The pilus assembly protein PilZ from Gammaproteobacteria presented a mixed chemical problem: a site built from β-strands and adjoining loops, with hydrophobic side chains lying among charged groups and backbone amides. A binder had to cover the nonpolar surface without stranding the polar groups beside it.

Target sequence: MSVPGFYSLVLEDADSLSAAWLPFLEPGGLFVATRRDHFPGEEVVLLLQLPDGEKRSVAGSIAWISAEDLSGQPPGAGVALDGEEGQALAETIRRIVREAPSPAEALLARF

Starting nanobody (VHH), 119 residues: QVQLQESGGGLVQAGGSLRLSCAASGTIDDDDIMGWYRQAPGKQREWVAGILLSGLTSYADFVKGRFTISRDNAKNTVFLQMNSLKPEDTAVYYCNRIDAWTGKPIGPWGKGTQVTVSS

Modelled complex:
Amino acid sequence: MSVPGFYSLVLEDADSLSAAWLPFLEPGGLFVATRRDHFPGEEVVLLLQLPDGEKRSVAGSIAWISAEDLSGQPPGAGVALDGEEGQALAETIRRIVREAPSPAEALLARF
Amino acid sequence: QVQLQESGGGLVQAGGSLRLSCAASGTIDDDDIMGWYRQAPGKQREWVAGILLSGLTSYADFVKGRFTISRDNAKNTVFLQMNSLKPEDTAVYYCNRIDAWTGKPIGPWGKGTQVTVSS
């Protein structure tokens, strides 16, 4: 059972974080897969587990709603991060995505 | 195990106000959503509002700014301030702990506190 207005995301690694990350929103945003009805501007709360295991909670606002596409990808909503915690979280996410090792860098670290 | 006790219900005229309390007798995890639900006779229990330890909140659409959830961490208590009450708000109000990651209630439902709004 989900709790209305609260969303939990486990972002296991930089790839899953990057896939959910919406850099074009101010100060950034996250995509949430959901079939719940929402409207743009609606306030929600995100609970996140970041790749390092750190848990964060942040206020967000629905920026848009997307329907299930032709490939069967689930419907969802783009959530813009809000407030001082939203700013801090966006800075953290940008760092994680930028600092993730490339395949070449990961291979070199083994030597 | 955490025990929750609802209080503050009563009879009030339409347009009036009540403040409900949910006192906890144990440690609440940072990930717990402390939530208020209500159940009118013959209806299913429905979500009203929730709050995290961080202070972040969410409300059901029917609240429309009439209710405010808050918490006092020092007293381990969550409050529901209910203003502009309507007869359709008549119900038994329950609090519970919800695990944010599973979306499931953590403990059993209490007896609740009756709110009756006369027209």

All structures and binding outcomes reported here came from computation, and none was measured. Residues were numbered sequentially along each chain, not by an antibody scheme. Each candidate carried one or more swaps in the binder and was compared with the parent, the best design up to that point.

At the start, binder I33 (CDR1), W47 (framework) and I98 (CDR3) gathered around V3 in the target's N-terminal loop. CDR2 and CDR3 lay across the target's strands, and binder D31 formed a salt bridge with target K55.

Relative to the parent, L52F/S54L/A100V/P105S was predicted to bind worse, and no reliable pose emerged. In the parent's CDR2, L52 had rested on target F6 and L47, and S54 had hydrogen-bonded to target S57. In CDR3, the A100 backbone had bonded to target S8, while P105 had no steady partner. Leucine could not replace the serine hydroxyl, but no single swap could be blamed.

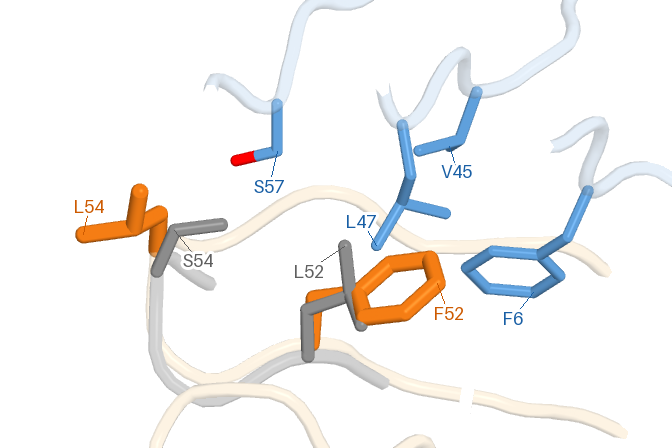
L52F and S54L laid onto the earlier pose near target F6, V45, L47 and S57, with old side chains gray, new ones orange and target residues blue. In every panel, a dashed line is a polar contact in that particular model; a bond that most other predictions lack is treated as absent in the text.

Per the model, A100Y lowered affinity and left the complex without a dependable pose. The alanine had lain against target L47 while its backbone bonded to target S8. So close an approach plausibly left little room for an aromatic ring.

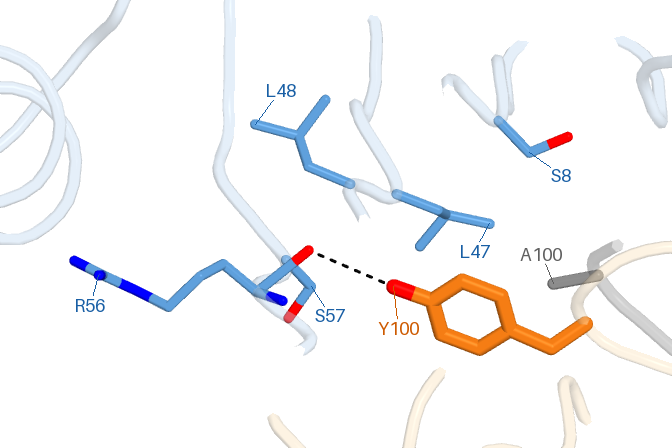
A100Y near target S8, L47, L48, R56 and S57.

The binder was next altered by D32Y/L53A/S58N/G103D, which tightened its predicted grip. In CDR2, S58 had simply rested on target G5 and F6. N58 kept the F6 contact and hydrogen-bonded to the backbone of target G5 and E43, a role suited to an amide. In CDR3, G103 had only grazed the target's N-terminus, whereas D103 settled against target S2. Binder Y37 and W109 also reached target M1, although A100 left target L47. Binder positions 32 and 53 had no steady contact before or after. Credit could not be divided, and all four swaps were carried forward.

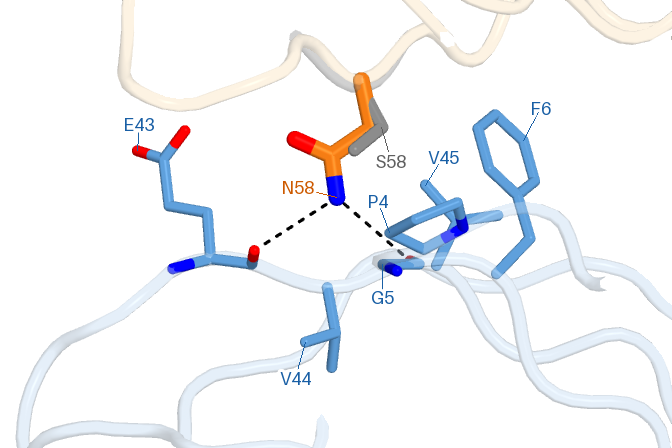
S58N among target P4, G5, F6, E43, V44 and V45.

In silico, I106T raised affinity by a large margin and was retained. Neither isoleucine nor threonine at this CDR3 position touched the target steadily, so contacts did not explain the gain. An effect on the loop's own conformation was possible.

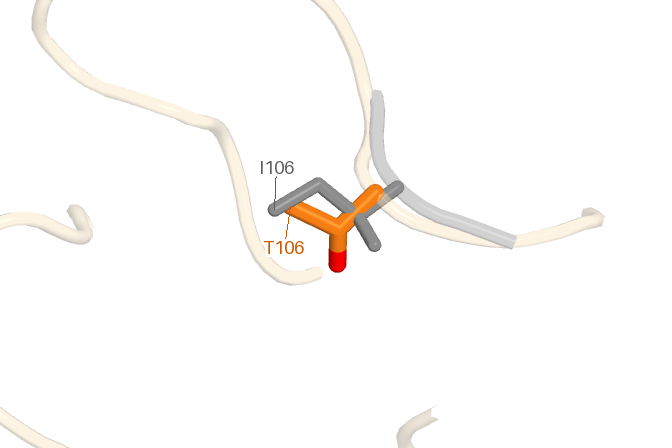
I106T, with no target residue near enough to be drawn.

For L52M/I98Q/A100W/P105V, predicted binding was much lower. Binder M52 kept the leucine's contacts, Q98 stayed on target V3 and added a hydrogen bond to its backbone, and V105 reached target M1. However, W100 lay on target L47 without the alanine's backbone bond to target S8, and binder D103 came away from target S2. The result fitted the idea that position 100 tolerated bulk poorly, although the other swaps may have contributed.

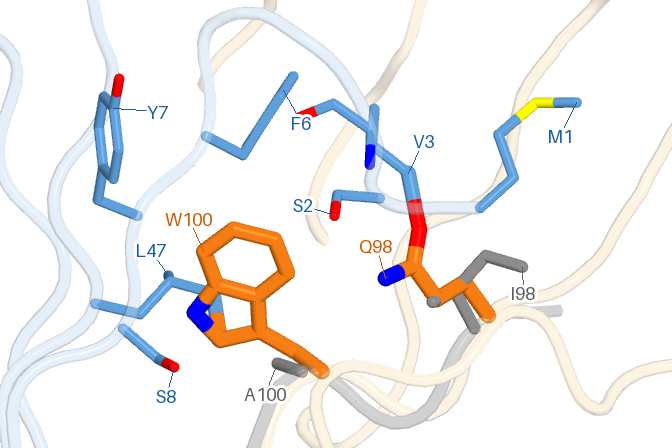
A100W and I98Q near target M1, S2, V3, F6, Y7, S8 and L47.

The candidate L52G/S54R/T57Y/N58V had sharply diminished predicted affinity and could not be placed with confidence. These CDR2 swaps removed the leucine covering target F6 and L47, the hydroxyl bonded to target S57 and the amide bonded to the target backbone. They also put a large ring where binder T57 had only brushed target F6 and V45. Any of these might have mattered.

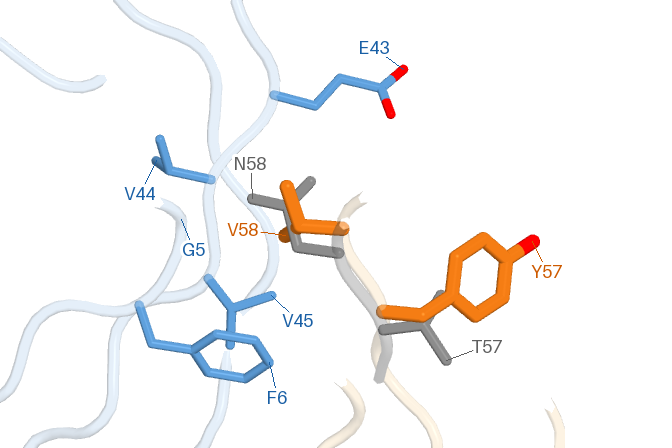
N58V and T57Y near target G5, F6, E43, V44 and V45.

Relative to the parent, L52Y was expected to bind better, and it was adopted. The leucine had touched target F6 and L47, while the tyrosine spanned target L47 and S57. A ring with a polar tip may have suited this border between hydrophobic and polar surface. Elsewhere, binder I33 gained target L47 and binder D103 formed a salt bridge with target R36, while binder W101 lost target V10.

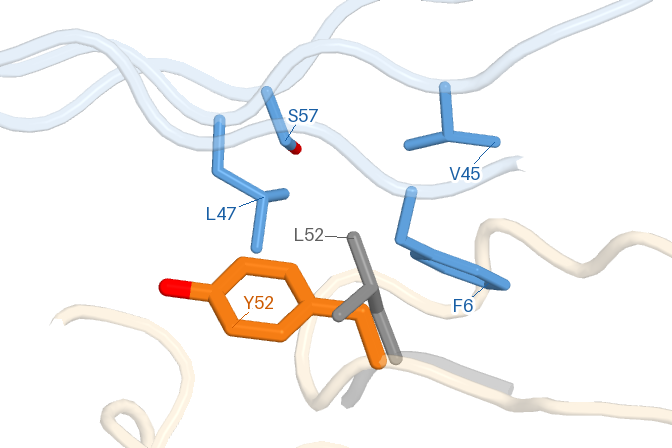
L52Y beside target F6, V45, L47 and S57.

According to the model, M34V/Y52L/N58S/D103L greatly lowered affinity. Binder L52 returned from target S57 to F6, and S58 bonded to the backbone of target P4 in place of G5 and E43. L103 lay on target F6, giving up the aspartate's links to target S2, V3 and R36. Position 34 in CDR1 remained out of contact. The backbone bond to target S8 passed from binder A100 to W101, and binder I33 lost target V3 and L47. Undoing the tyrosine and asparagine probably contributed, though neither reversal was isolated.

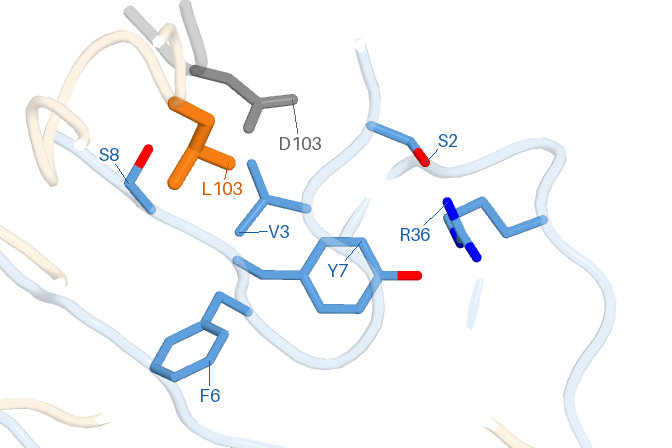
D103L near target S2, V3, F6, Y7, S8 and R36.

With N58D, the predicted grip loosened greatly and no credible pose remained. Aspartate has nearly the shape of asparagine but cannot donate a hydrogen bond from its side chain. It also brought negative charge toward target E43. Lost donation, repulsion or both were likely causes.

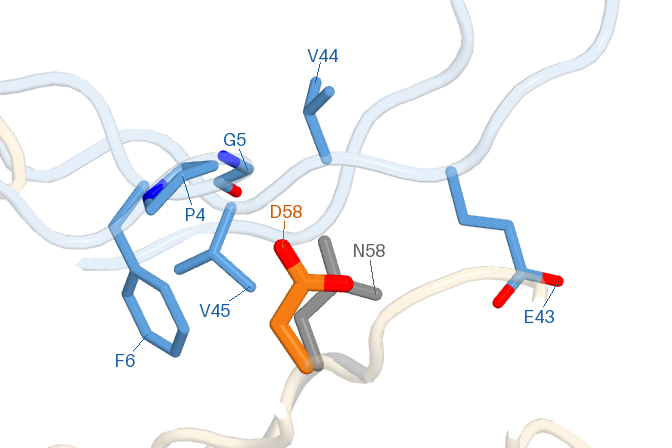
N58D laid onto the earlier pose near target P4, G5, F6, E43, V44 and V45.

N58P was likewise computed to reduce affinity steeply, again without a reliable pose. Proline added no charge, which suggested that losing the amide's bonds to target G5 and E43 was costly in itself. Its ring might also have distorted the binder's backbone.

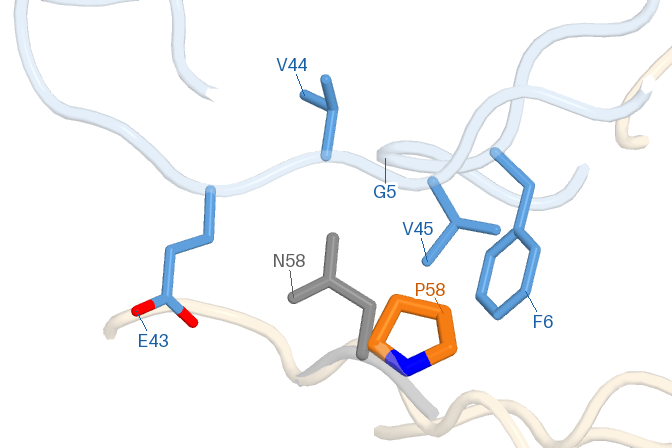
N58P laid onto the earlier pose near target G5, F6, E43, V44 and V45.

For D103M, predicted binding held about steady, and the parent was kept. Methionine traded the aspartate's links to target S2, the V3 backbone and R36 for packing against target V3, F6, Y7 and S8. Binder D30 gained a salt bridge with target K55, while binder N58 lost its bond to target G5 and I33 left target V3. Nonpolar contact apparently offset the lost polar interactions.

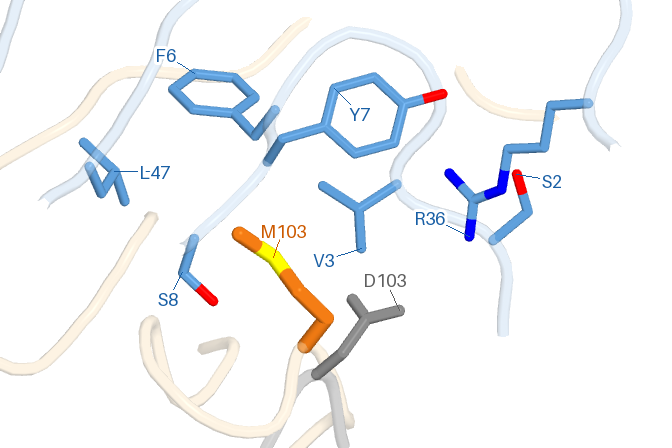
D103M among target S2, V3, F6, Y7, S8, R36 and L47.

P105I improved modelled affinity and became the new parent. The proline had scarcely reached target M1, whereas the isoleucine rested on target S2. Binder D103 lost its salt bridge with target R36 but gained contact with target M1 and a hydrogen bond to the S2 backbone. Binder D30 also paired with target K55. Releasing the proline's constraint may have let CDR3 fit the target's N-terminus more closely.

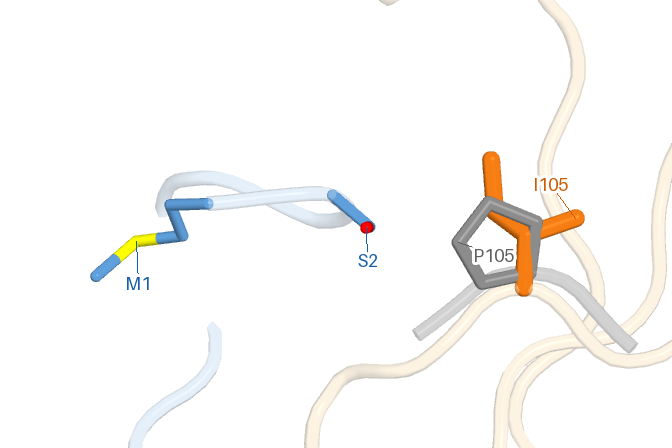
P105I beside target M1 and S2.

Compared with the parent, N58E was predicted to bind far worse and yielded no trustworthy pose. Like aspartate, glutamate offered no side-chain donor to the backbone of target G5 and E43, and it carried negative charge toward an acidic neighborhood. Extra length evidently did not remedy this.

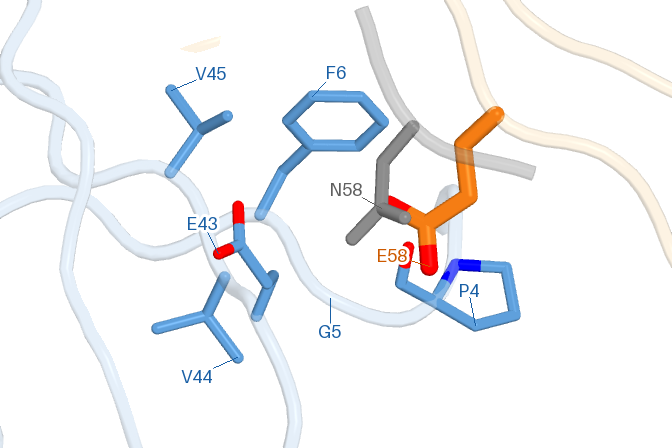
N58E near target P4, G5, F6, E43, V44 and V45.

Per the model, Y32D/Y52L/S54T/T57S lowered affinity substantially. Binder T54 preserved the hydrogen bond to target S57, binder position 57 remained peripheral, and position 32 still had no steady partner. L52, however, touched only target F6, leaving the tyrosine's partners L47 and S57. Binder I33 also lost target L47, D30 lost target K55, and Y37 lost a bond to the target S2 backbone. New contacts with target M1 and R36 did not compensate. Removal of Y52 was a plausible cause, given its earlier benefit alone, but was not separated from the other swaps.

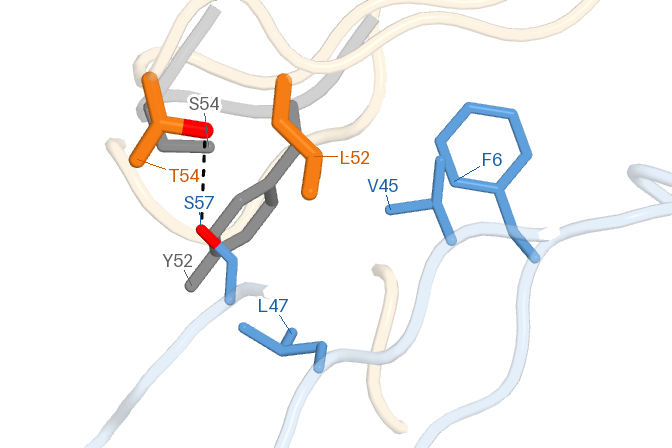
Y52L and S54T near target F6, V45, L47 and S57.

D103N left the predicted grip essentially as it was, and was not adopted. Asparagine kept the packing on target S2 and the bond to the target V3 backbone, but lost target M1 and the hydrogen bonds to S2. As with methionine, the negative charge appeared dispensable.

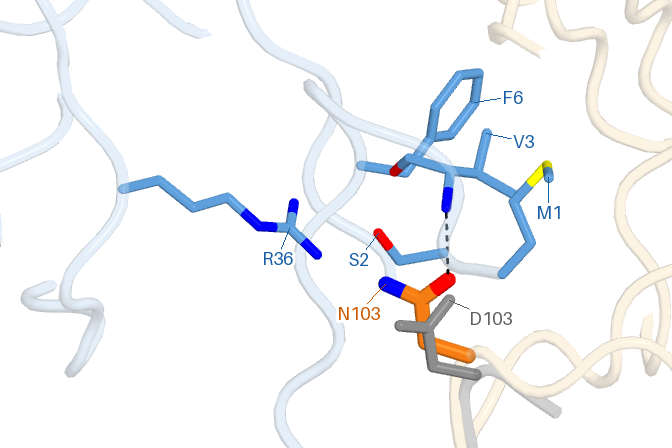
D103N near target M1, S2, V3, F6 and R36.

In silico, L56I did not appreciably alter affinity, so the leucine stayed. Both isomers covered target V45, S57 and V58 from CDR2, and isoleucine also reached target A59. This strand surface seemed indifferent to where the side chain branched.

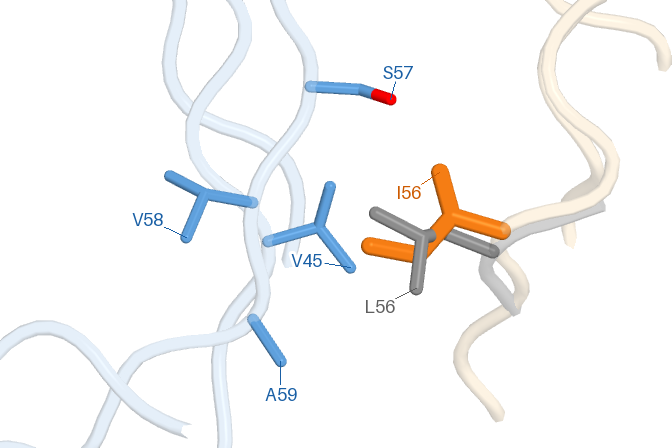
L56I against target V45, S57, V58 and A59.

For W101Q, predicted binding was far lower, with no convincing pose. The CDR3 tryptophan had stretched across target S8, L47, L48, Q49 and K55. A smaller, flexible, polar glutamine presumably could not replace the broad flat face of the indole.

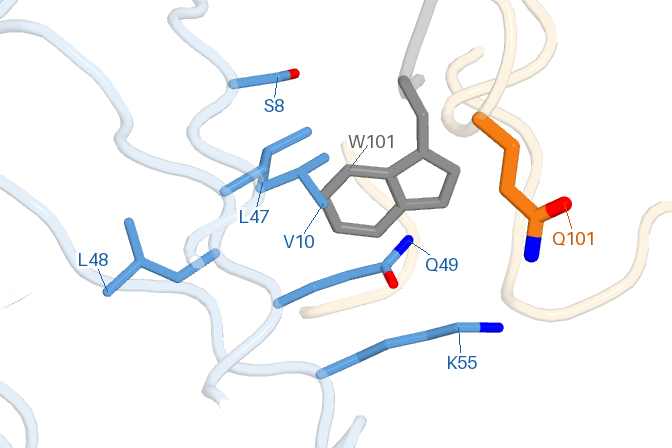
W101Q laid onto the earlier pose near target S8, V10, L47, L48, Q49 and K55.

The best design overall carried D32Y/L52Y/L53A/S58N/G103D/P105I/I106T. It was predicted to bind far better than the starting nanobody, and its interface was modelled with confidence.

Final sequence: QVQLQESGGGLVQAGGSLRLSCAASGTIDDDYIMGWYRQAPGKQREWVAGIYASGLTNYADFVKGRFTISRDNAKNTVFLQMNSLKPEDTAVYYCNRIDAWTDKITGPWGKGTQVTVSS

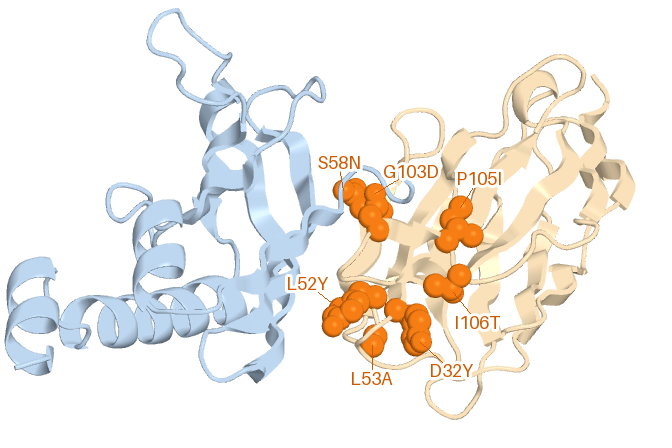
The whole final complex, with the target pale blue, the binder pale orange and side chains that differ from the start as orange spheres.

Taken together, the predictions favored a large aromatic residue at binder position 101 over the target strands around L47, with a small residue at 100 whose backbone could bond to target S8. They favored tyrosine at 52, between target L47 and S57, and asparagine at 58, facing the backbone of target G5 and E43. Leucine or isoleucine served equally at 56. At the target's N-terminus, isoleucine was preferred to proline at binder 105, while 103 accepted aspartate, asparagine or methionine. Threonine at 106 was strongly favored despite making no steady contact.

The final model also retained binder I33, W47 and I98 around target V3, binder S54 bonded to target S57, and binder D30 and D31 paired with target K55, although none of these was varied alone. The changes that the predictions most clearly disfavored were an acidic residue or proline at 58, a bulky ring at 100, and loss of the tryptophan at 101.